Mutating a minibinder against a nuclear transport factor 2 family protein

A tryptophan on a target helix, in a site it shares with leucines, phenylalanines and a methionine, is the most distinctive residue of the surface considered here. The target was a nuclear transport factor 2 family protein from Kitasatospora purpeofusca, and the binder was a 65-residue minibinder. Every structure and every statement about binding below came from computational prediction, not from measurement.

Target sequence: MSETGAQHYGAVALRHQYEAMTVGDMEQVVRHFAADLHYEEPSLGVVAHSPGEIAKGYQPWLTCARFTFPVLDAFGAGTRAALRWEMHGTILREMPGLVTPDHIGRTFIIHGATTAQFNDEQLIDRCGCYWDLGSFSAQFR

Starting binder sequence: SDWDADDGYTYWEYRFAVKSLILPGLEDGMTEDELIEYVERIMRKYGFSERRIEKAVDEVREAFA

Computed backbone of the complex, before any changes:
């Protein structure tokens, strides 16, 4: 494993995590999180502190859309890593507050980035997931 | 707590709904009263609990404070 860059263990972990999200394998997604962590997703005003809470946050996407997470860039250094991703999806079901039935079958793209801090066991104990809700919702107006 | 749902929606679903109503309402120039009415109406339509609706209305008020 490289000391820095795309092959750094943290970059590899984040890439694997987003590949697991694409196939819906929550066990492989959450295996990278420490049991106690600080996770934030500011677009929704969400803070979570356990792998279980994060998995619950992802669940609505698994029922409301079919999607993939292309990874555009990944790098790490020391105990930190970052990932630039997209989410390419198709709406399958109404999403309360946002997606109405007339949008079922429509495609969307979300652009995002994720940062992570790793502990001594190389598990994520601080994570931020950053994307723009306004640009997502605009695709359905 | 916000994680304990009595309306059948997960916390993320609730946060998604609230932000998806408030943000576009602000961008469209709704008044505080208009946005409160809109948030209440839509969240009731989908069956969110009154407790969550009250918190969402508080969030609207904070945005205009």
């Amino acid at each position: 494993m490289s000391e820095t860059g795309a092959q750094h263990y943290g970059a590899v972990a984040l890439r694997h995590q987003y590949e697991a999200m694409t196939v819906g394998d929550m066990e492989q997604v959450v295996r990278h999180f420490a049991a106690d962590l600080h996770y934030e997703e500011p677009s929704l005003g969400v803070v979570a502190h356990s792998p279980g809470e994060i998995a619950k946050g992802y669940q609505p996407w698994l029922t409301c859309a079919r999607f993939t997470f292309p990874v555009l860039d990944a790098f790490g250094a020391g105990t930190r890593a970052a990932l630039r991703w997209e989410m390419h999806g198709t709406i399958l079901r109404e999403m309360p507050g946002l997606v109405t039935p007339d949008h079922i079958g429509r495609t969307f793209i979300i652009h995002g980035a994720t940062t992570a801090q790793f502990n001594d066991e190389q598990l994520i104990d601080r994570c931020g997931c950053y994307w723009d809700l306004g640009s997502f919702s605009a695709q359905f107006r | 707590s916000d994680w304990d749902a009595d309306d059948g929606y997960t916390y993320w679903e609730y946060r998604f709904a609230v932000k998806s109503l408030i943000l576009p309402g602000l961008e469209d120039g709704m008044t505080e009263d208009e946005l409160i009415e809109y948030v209440e109406r839509i969240m009731r339509k989908y069956g969110f609990s009154e407790r969550r609706i009250e918190k969402a209305v508080d969030e609207v008020r904070e945005a205009f404070a």

The starting binder met the target mainly through its first helix, from which Trp12 reached the target's strands and Phe16 touched a nonpolar patch that included target Trp61. Each step mutated the parent, meaning the best design so far, and was compared with it. Mutations were carried forward only when they improved on the parent.

Step 1. E13R was predicted to diminish binding sharply. Binder Glu13, in the first helix, had rested against target Pro60, whereas the arginine variant could not be placed on the target with confidence. The greater length or reversed charge may have been responsible, but the contacts could not say which.

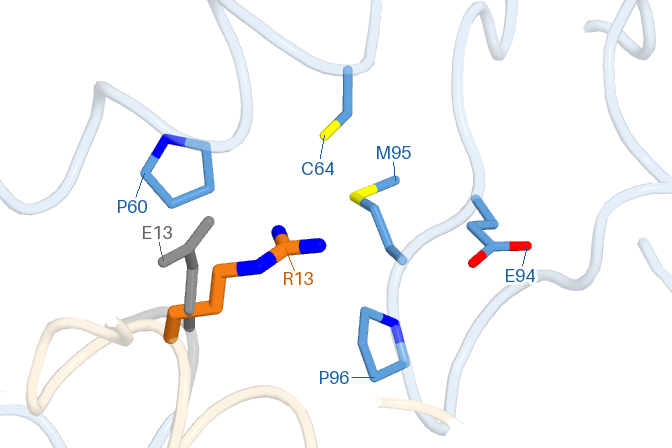
E13R near target Pro60, Glu94 and Pro96, with the old side chain in gray, the new one in orange and target residues in blue. In every panel, a dashed line is a polar contact in that particular model; a bond that most other predictions lack is treated as absent in the text.

Step 2. W3Y was predicted to be neutral and was not kept. In the binder's N-terminal loop, tyrosine lay against target Ala48 and Glu53 as tryptophan had, and added a hydrogen bond to the backbone of target Val47. Binder Lys19 also reached target Leu133, but binder Trp12 lost its hydrogen bond to target Glu41, so gains and losses may have cancelled.

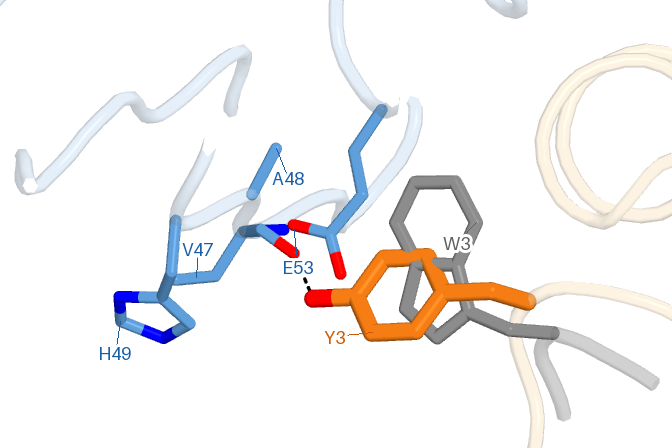
W3Y with target Val47, Ala48 and Glu53.

Step 3. With W12S, predicted affinity fell steeply. The indole of binder Trp12 had covered target Tyr39, Val46, Ala48 and Gly57 while hydrogen bonding to target Glu41. The serine variant yielded no reliable model of the complex, presumably because so small a side chain left that surface unfilled.

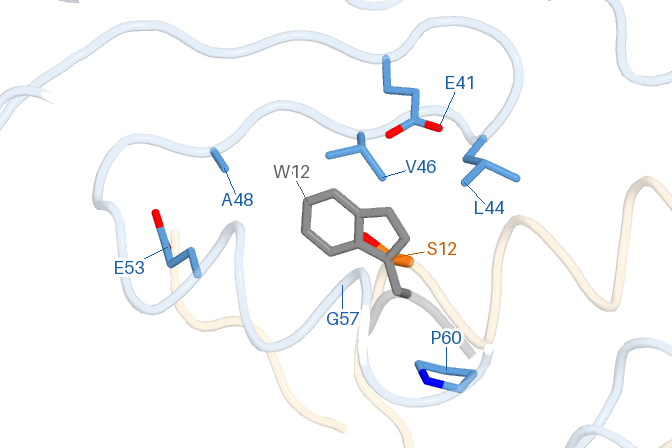
W12S with target Glu41, Val46, Ala48 and Gly57.

Step 4. P24R was predicted to boost binding greatly, and the variant became the parent. Binder Pro24, late in the first helix, had only grazed target Arg141, whereas arginine lay against it despite their shared positive charge. Arginines can stack through their flat guanidinium groups, which may explain the gain. Removing a proline may also have steadied the helix.

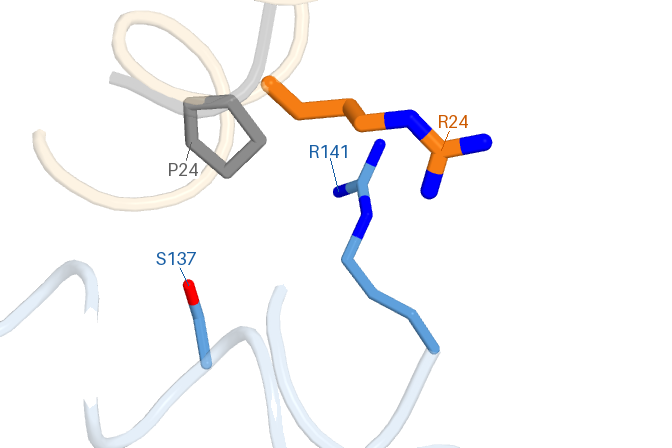
P24R with target Ser137 and Arg141.

Step 5. Together, F16Y and K19H were predicted to be strongly deleterious. Binder Phe16 had nestled among target Leu44, Trp61, Met95, Leu98 and Leu133. Tyrosine kept Leu44 and Met95 but left the others, touching target Pro60 and hydrogen bonding to the backbone of target Gly57. Binder His19 retained lysine's contact with target Leu44, adding target Gly45 and a hydrogen bond to the backbone of target Ser43. A hydroxyl may suit the nonpolar patch poorly, but neither mutation was tested alone.

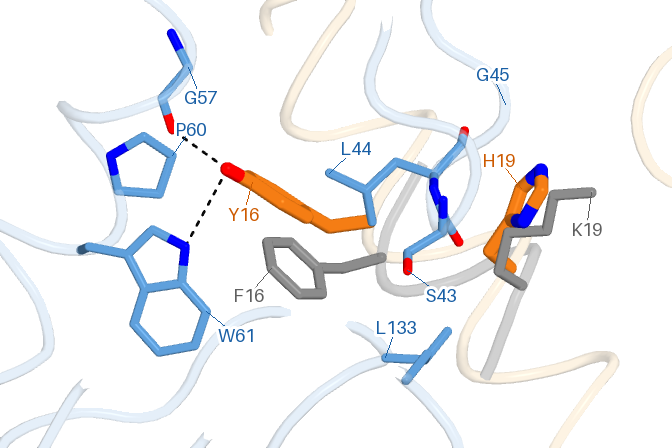
F16Y and K19H with target Ser43, Leu44, Gly57, Pro60, Trp61 and Leu133.

Step 6. W3Y, now made in the parent carrying Arg24, was expected to enhance affinity and was carried forward. Tyrosine again kept tryptophan's packing and bonded to the backbone of target Val47. This time binder Trp12 held its bond to target Glu41 and gained contact with target Ala48, while binder Arg24 formed hydrogen bonds to the side chain and backbone of target Ser137. The mutation's value apparently depended on the rest of the interface.

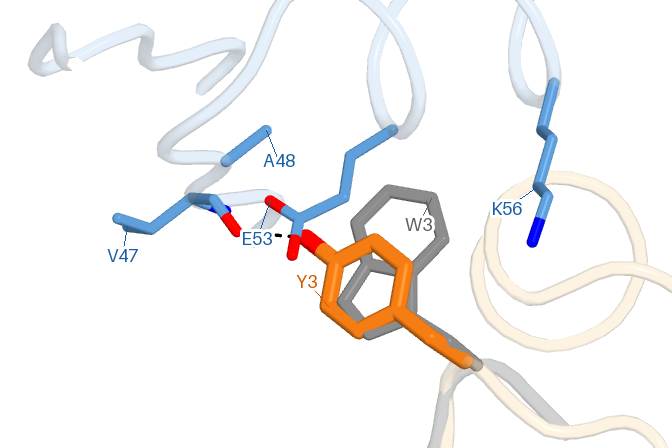
W3Y with target Val47, Ala48, Glu53 and Lys56.

Step 7. W12F was expected to reduce affinity. Phenylalanine still touched target Val46 and Gly57 and picked up Leu44, but it lost Tyr39 and Ala48 and had no donor for Glu41. Binder Arg24 also let go of target Ser137. Set beside the serine result, this suggested that a smaller ring replaced only part of what the indole supplied.

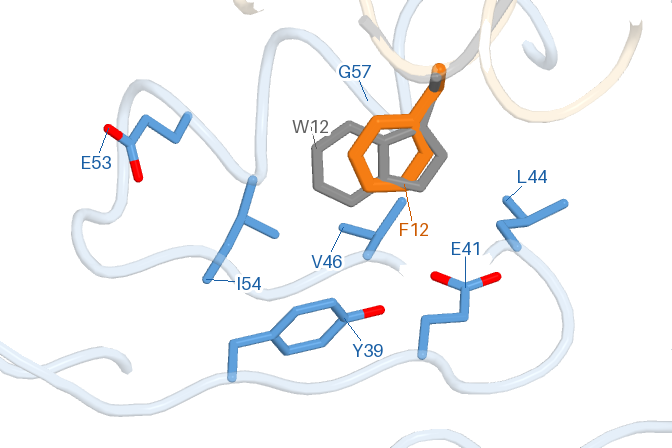
W12F with target Tyr39, Glu41, Leu44, Val46 and Gly57.

Step 8. Predicted affinity fell markedly with E27F. Binder Glu27, toward the end of the first helix, had formed a salt bridge with target Arg141. Phenylalanine merely leaned on that arginine, and binder Arg24 lost its bonds to target Ser137. A bulky nonpolar ring was probably a poor fit among these charged side chains.

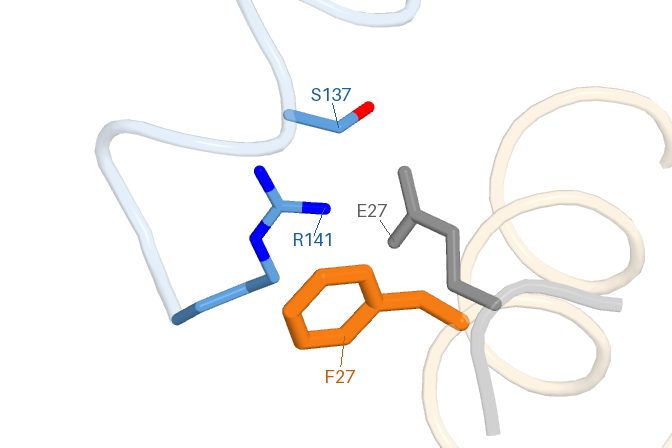
E27F with target Ser137 and Arg141.

Step 9. R24D was predicted to diminish binding. Aspartate turned the like-charge pairing with target Arg141 into a salt bridge, but gave up arginine's packing against that residue and its hydrogen bonds to target Ser137. Reach and shape seemed to count for more here than opposite charge.

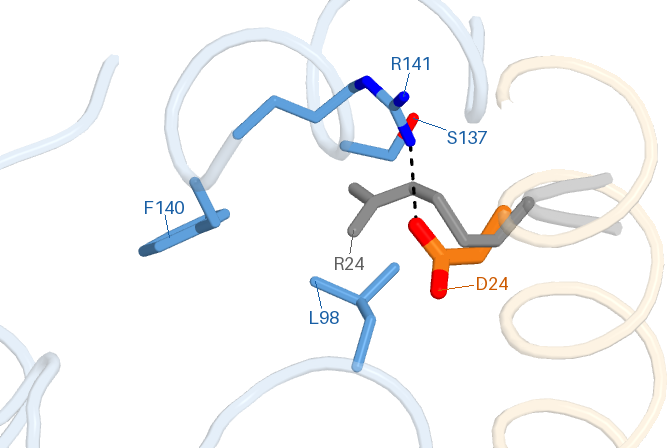
R24D with target Ser137, Phe140 and Arg141.

Step 10. R24M was predicted to be highly deleterious. Methionine only brushed target Gly97, Leu98 and Arg141 and made none of arginine's bonds to target Ser137. Binder Asp28 also lost its salt bridge to target Arg141. A long side chain without the guanidinium group appeared insufficient, even though binder Phe16 gained contact with target Trp61 and Leu133.

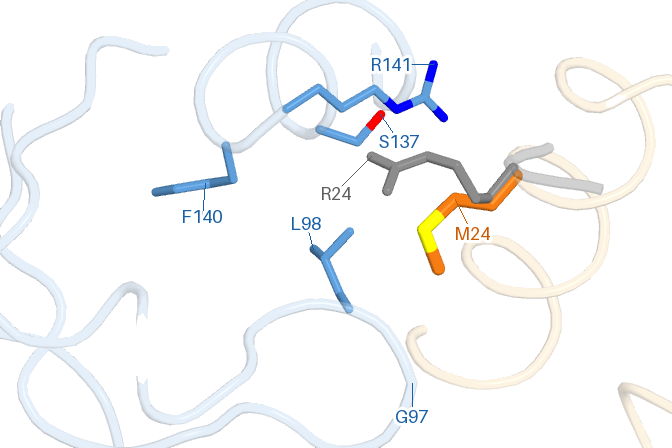
R24M with target Gly97, Leu98, Ser137 and Arg141.

Step 11. The pair R24L and F48Y was expected to reduce affinity substantially. Leucine settled against target Gly97 and Leu98, abandoning Ser137 and Arg141. In the loop after the binder's second helix, Tyr48 scarcely reached target Pro96, on which phenylalanine had rested, and binder Tyr9 lost that proline too. This step alone could not divide the cost between the mutations.

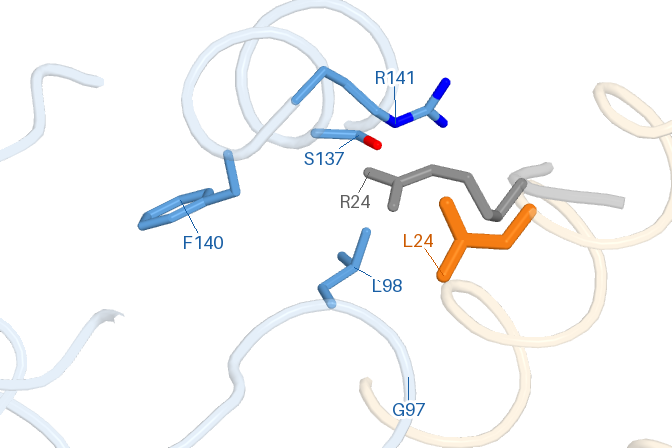
R24L with target Gly97, Leu98, Ser137 and Arg141.

Step 12. With E27N, predicted affinity fell. The shorter, uncharged asparagine made only glancing contact with target Arg141 in place of the salt bridge, and binder Arg24 lost its hydrogen bonds to target Ser137. These losses may have contributed, although they did not establish the cause.

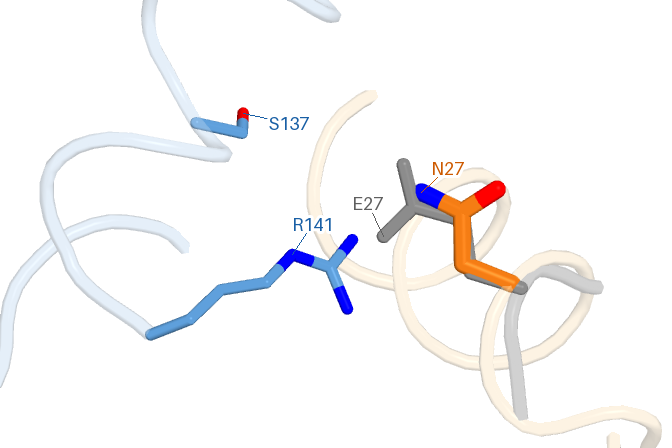
E27N with target Ser137 and Arg141.

Step 13. F48M was predicted to be deleterious. Methionine hardly touched target Pro96, and elsewhere binder Trp12 lost target Glu41 and Ala48 while gaining a hydrogen bond to the backbone of target Glu53. Tyrosine had also made poor contact here, so the proline seemed best served by a plain phenyl ring.

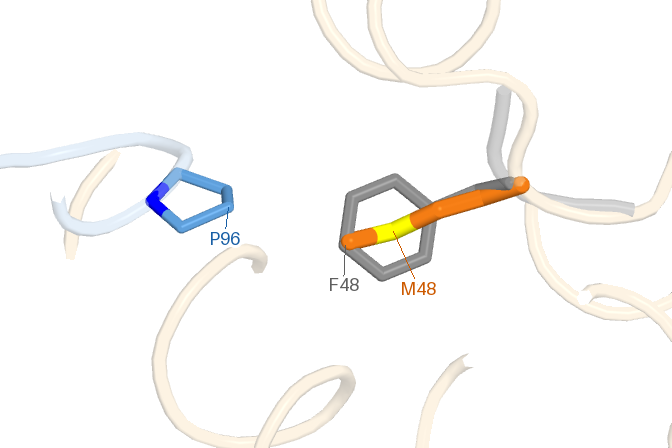
F48M with target Pro96.

Step 14. R24L alone was predicted to diminish binding. Leucine skimmed target Gly97, Leu98 and Arg141 without replacing arginine's bonds to target Ser137, and the salt bridge from binder Asp28 to target Arg141 disappeared. A nonpolar side chain again seemed ill suited to this polar edge. The decline was smaller than in step 11, suggesting that F48Y had added a cost of its own.

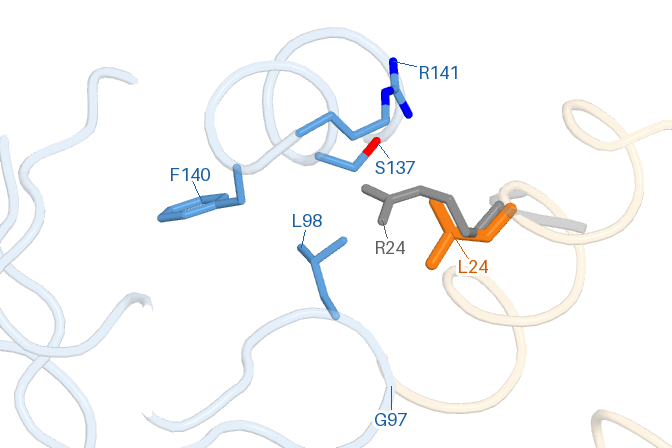
R24L with target Gly97, Leu98, Ser137 and Arg141.

Step 15. K19V was expected to reduce affinity. Valine kept the contact that binder Lys19 had made with target Leu44 and added target Leu133, so the contacts did not explain the result. One possibility is that the β-branched side chain suited the binder's first helix less well.

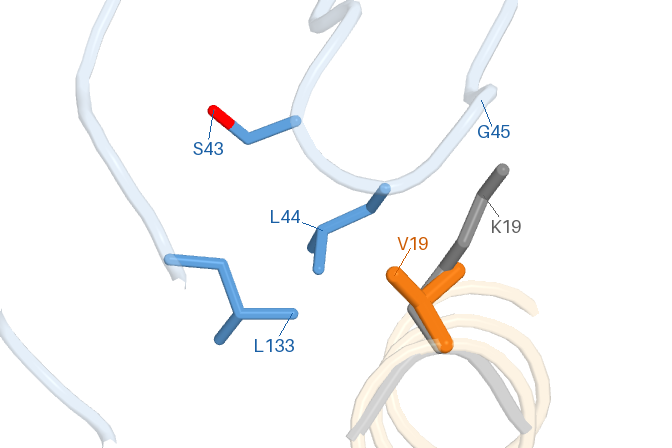
K19V with target Leu44 and Leu133.

Step 16. E27S left predicted affinity essentially unchanged and was not adopted. Serine only grazed target Arg141, ending the salt bridge, and binder Arg24 lost both its packing on that residue and its bonds to target Ser137. These interactions were therefore apparently not indispensable, and the contacts did not reveal why serine fared better than asparagine.

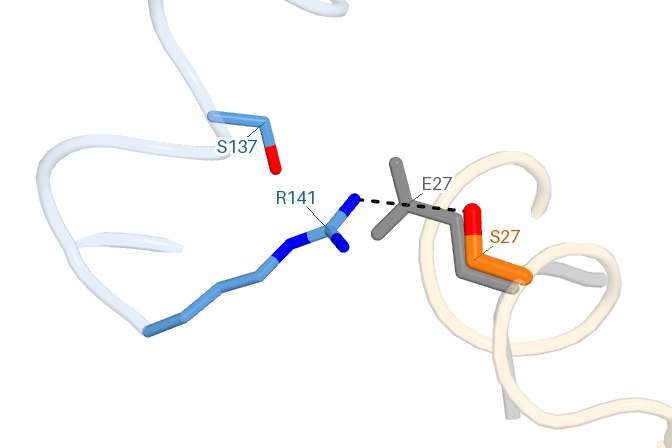
E27S with target Ser137 and Arg141.

Step 17. L23P was predicted to diminish binding severely. Binder Leu23 had lain against target Leu133, whereas proline made no consistent contact, and neighbouring Arg24 disengaged from target Ser137 and stopped packing against Arg141. Proline lacks a backbone amide hydrogen, so it probably distorted the first helix as well as removing a hydrophobic contact.

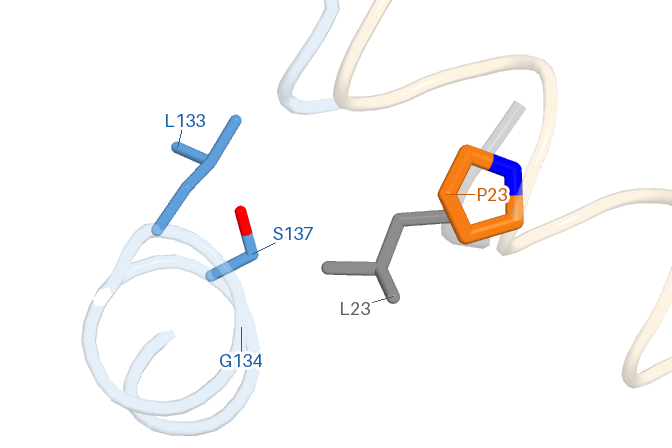
L23P with target Leu133, Gly134 and Ser137.

Step 18. T10S and Y38K together were predicted to be beneficial, and both were kept. Just before the binder's first helix, Ser10 touched target Pro60 as threonine had. Position 38, in the second helix, made no consistent target contact as either tyrosine or lysine. Binder Trp12 gained target Tyr58, and binder Phe16 gained target Trp61 and Leu133. The helix may have seated more snugly, but neither mutation could be credited alone.

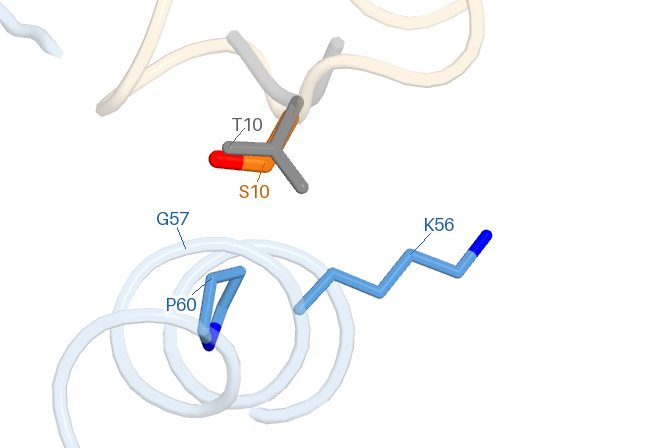
T10S with target Lys56, Gly57 and Pro60.

The design from step 18, carrying W3Y, T10S, P24R and Y38K, was the best overall. Its interface was modelled with confidence, and it was predicted to bind far better than the starting design.

Final binder sequence: SDYDADDGYSYWEYRFAVKSLILRGLEDGMTEDELIEKVERIMRKYGFSERRIEKAVDEVREAFA

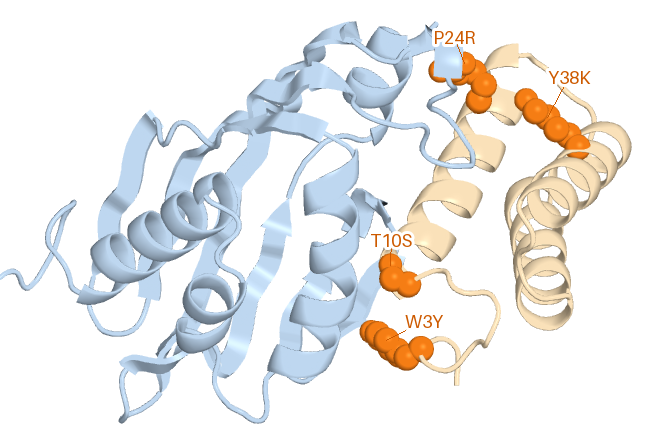
The final complex, with the target in pale blue, the binder in pale orange and the side chains that differ from the start as orange spheres.

Against this target, the predictions favored a helix anchored by large nonpolar side chains. Binder position 12 called for tryptophan, covering target Tyr39, Val46 and Gly57 and bonding to Glu41. Phe16 occupied the patch around target Trp61, although it was never varied alone. Leu23 against target Leu133 and Phe48 against target Pro96 extended the packing. At the polar edge by target Ser137 and Arg141, arginine was preferred at binder position 24 despite the like charge, while position 27 accepted glutamate or serine. Tyrosine at binder position 3, bonded to the backbone of target Val47, was favored once Arg24 was present, as was Ser10 paired with Lys38.

The predictions disfavored smaller side chains at binder position 12, arginine at 13, valine at 19, proline at 23 or 24, acidic or nonpolar replacements at 24, phenylalanine or asparagine at 27, methionine and probably tyrosine at 48, and Tyr16 combined with His19. A new salt bridge or an extra contact did not by itself raise predicted affinity.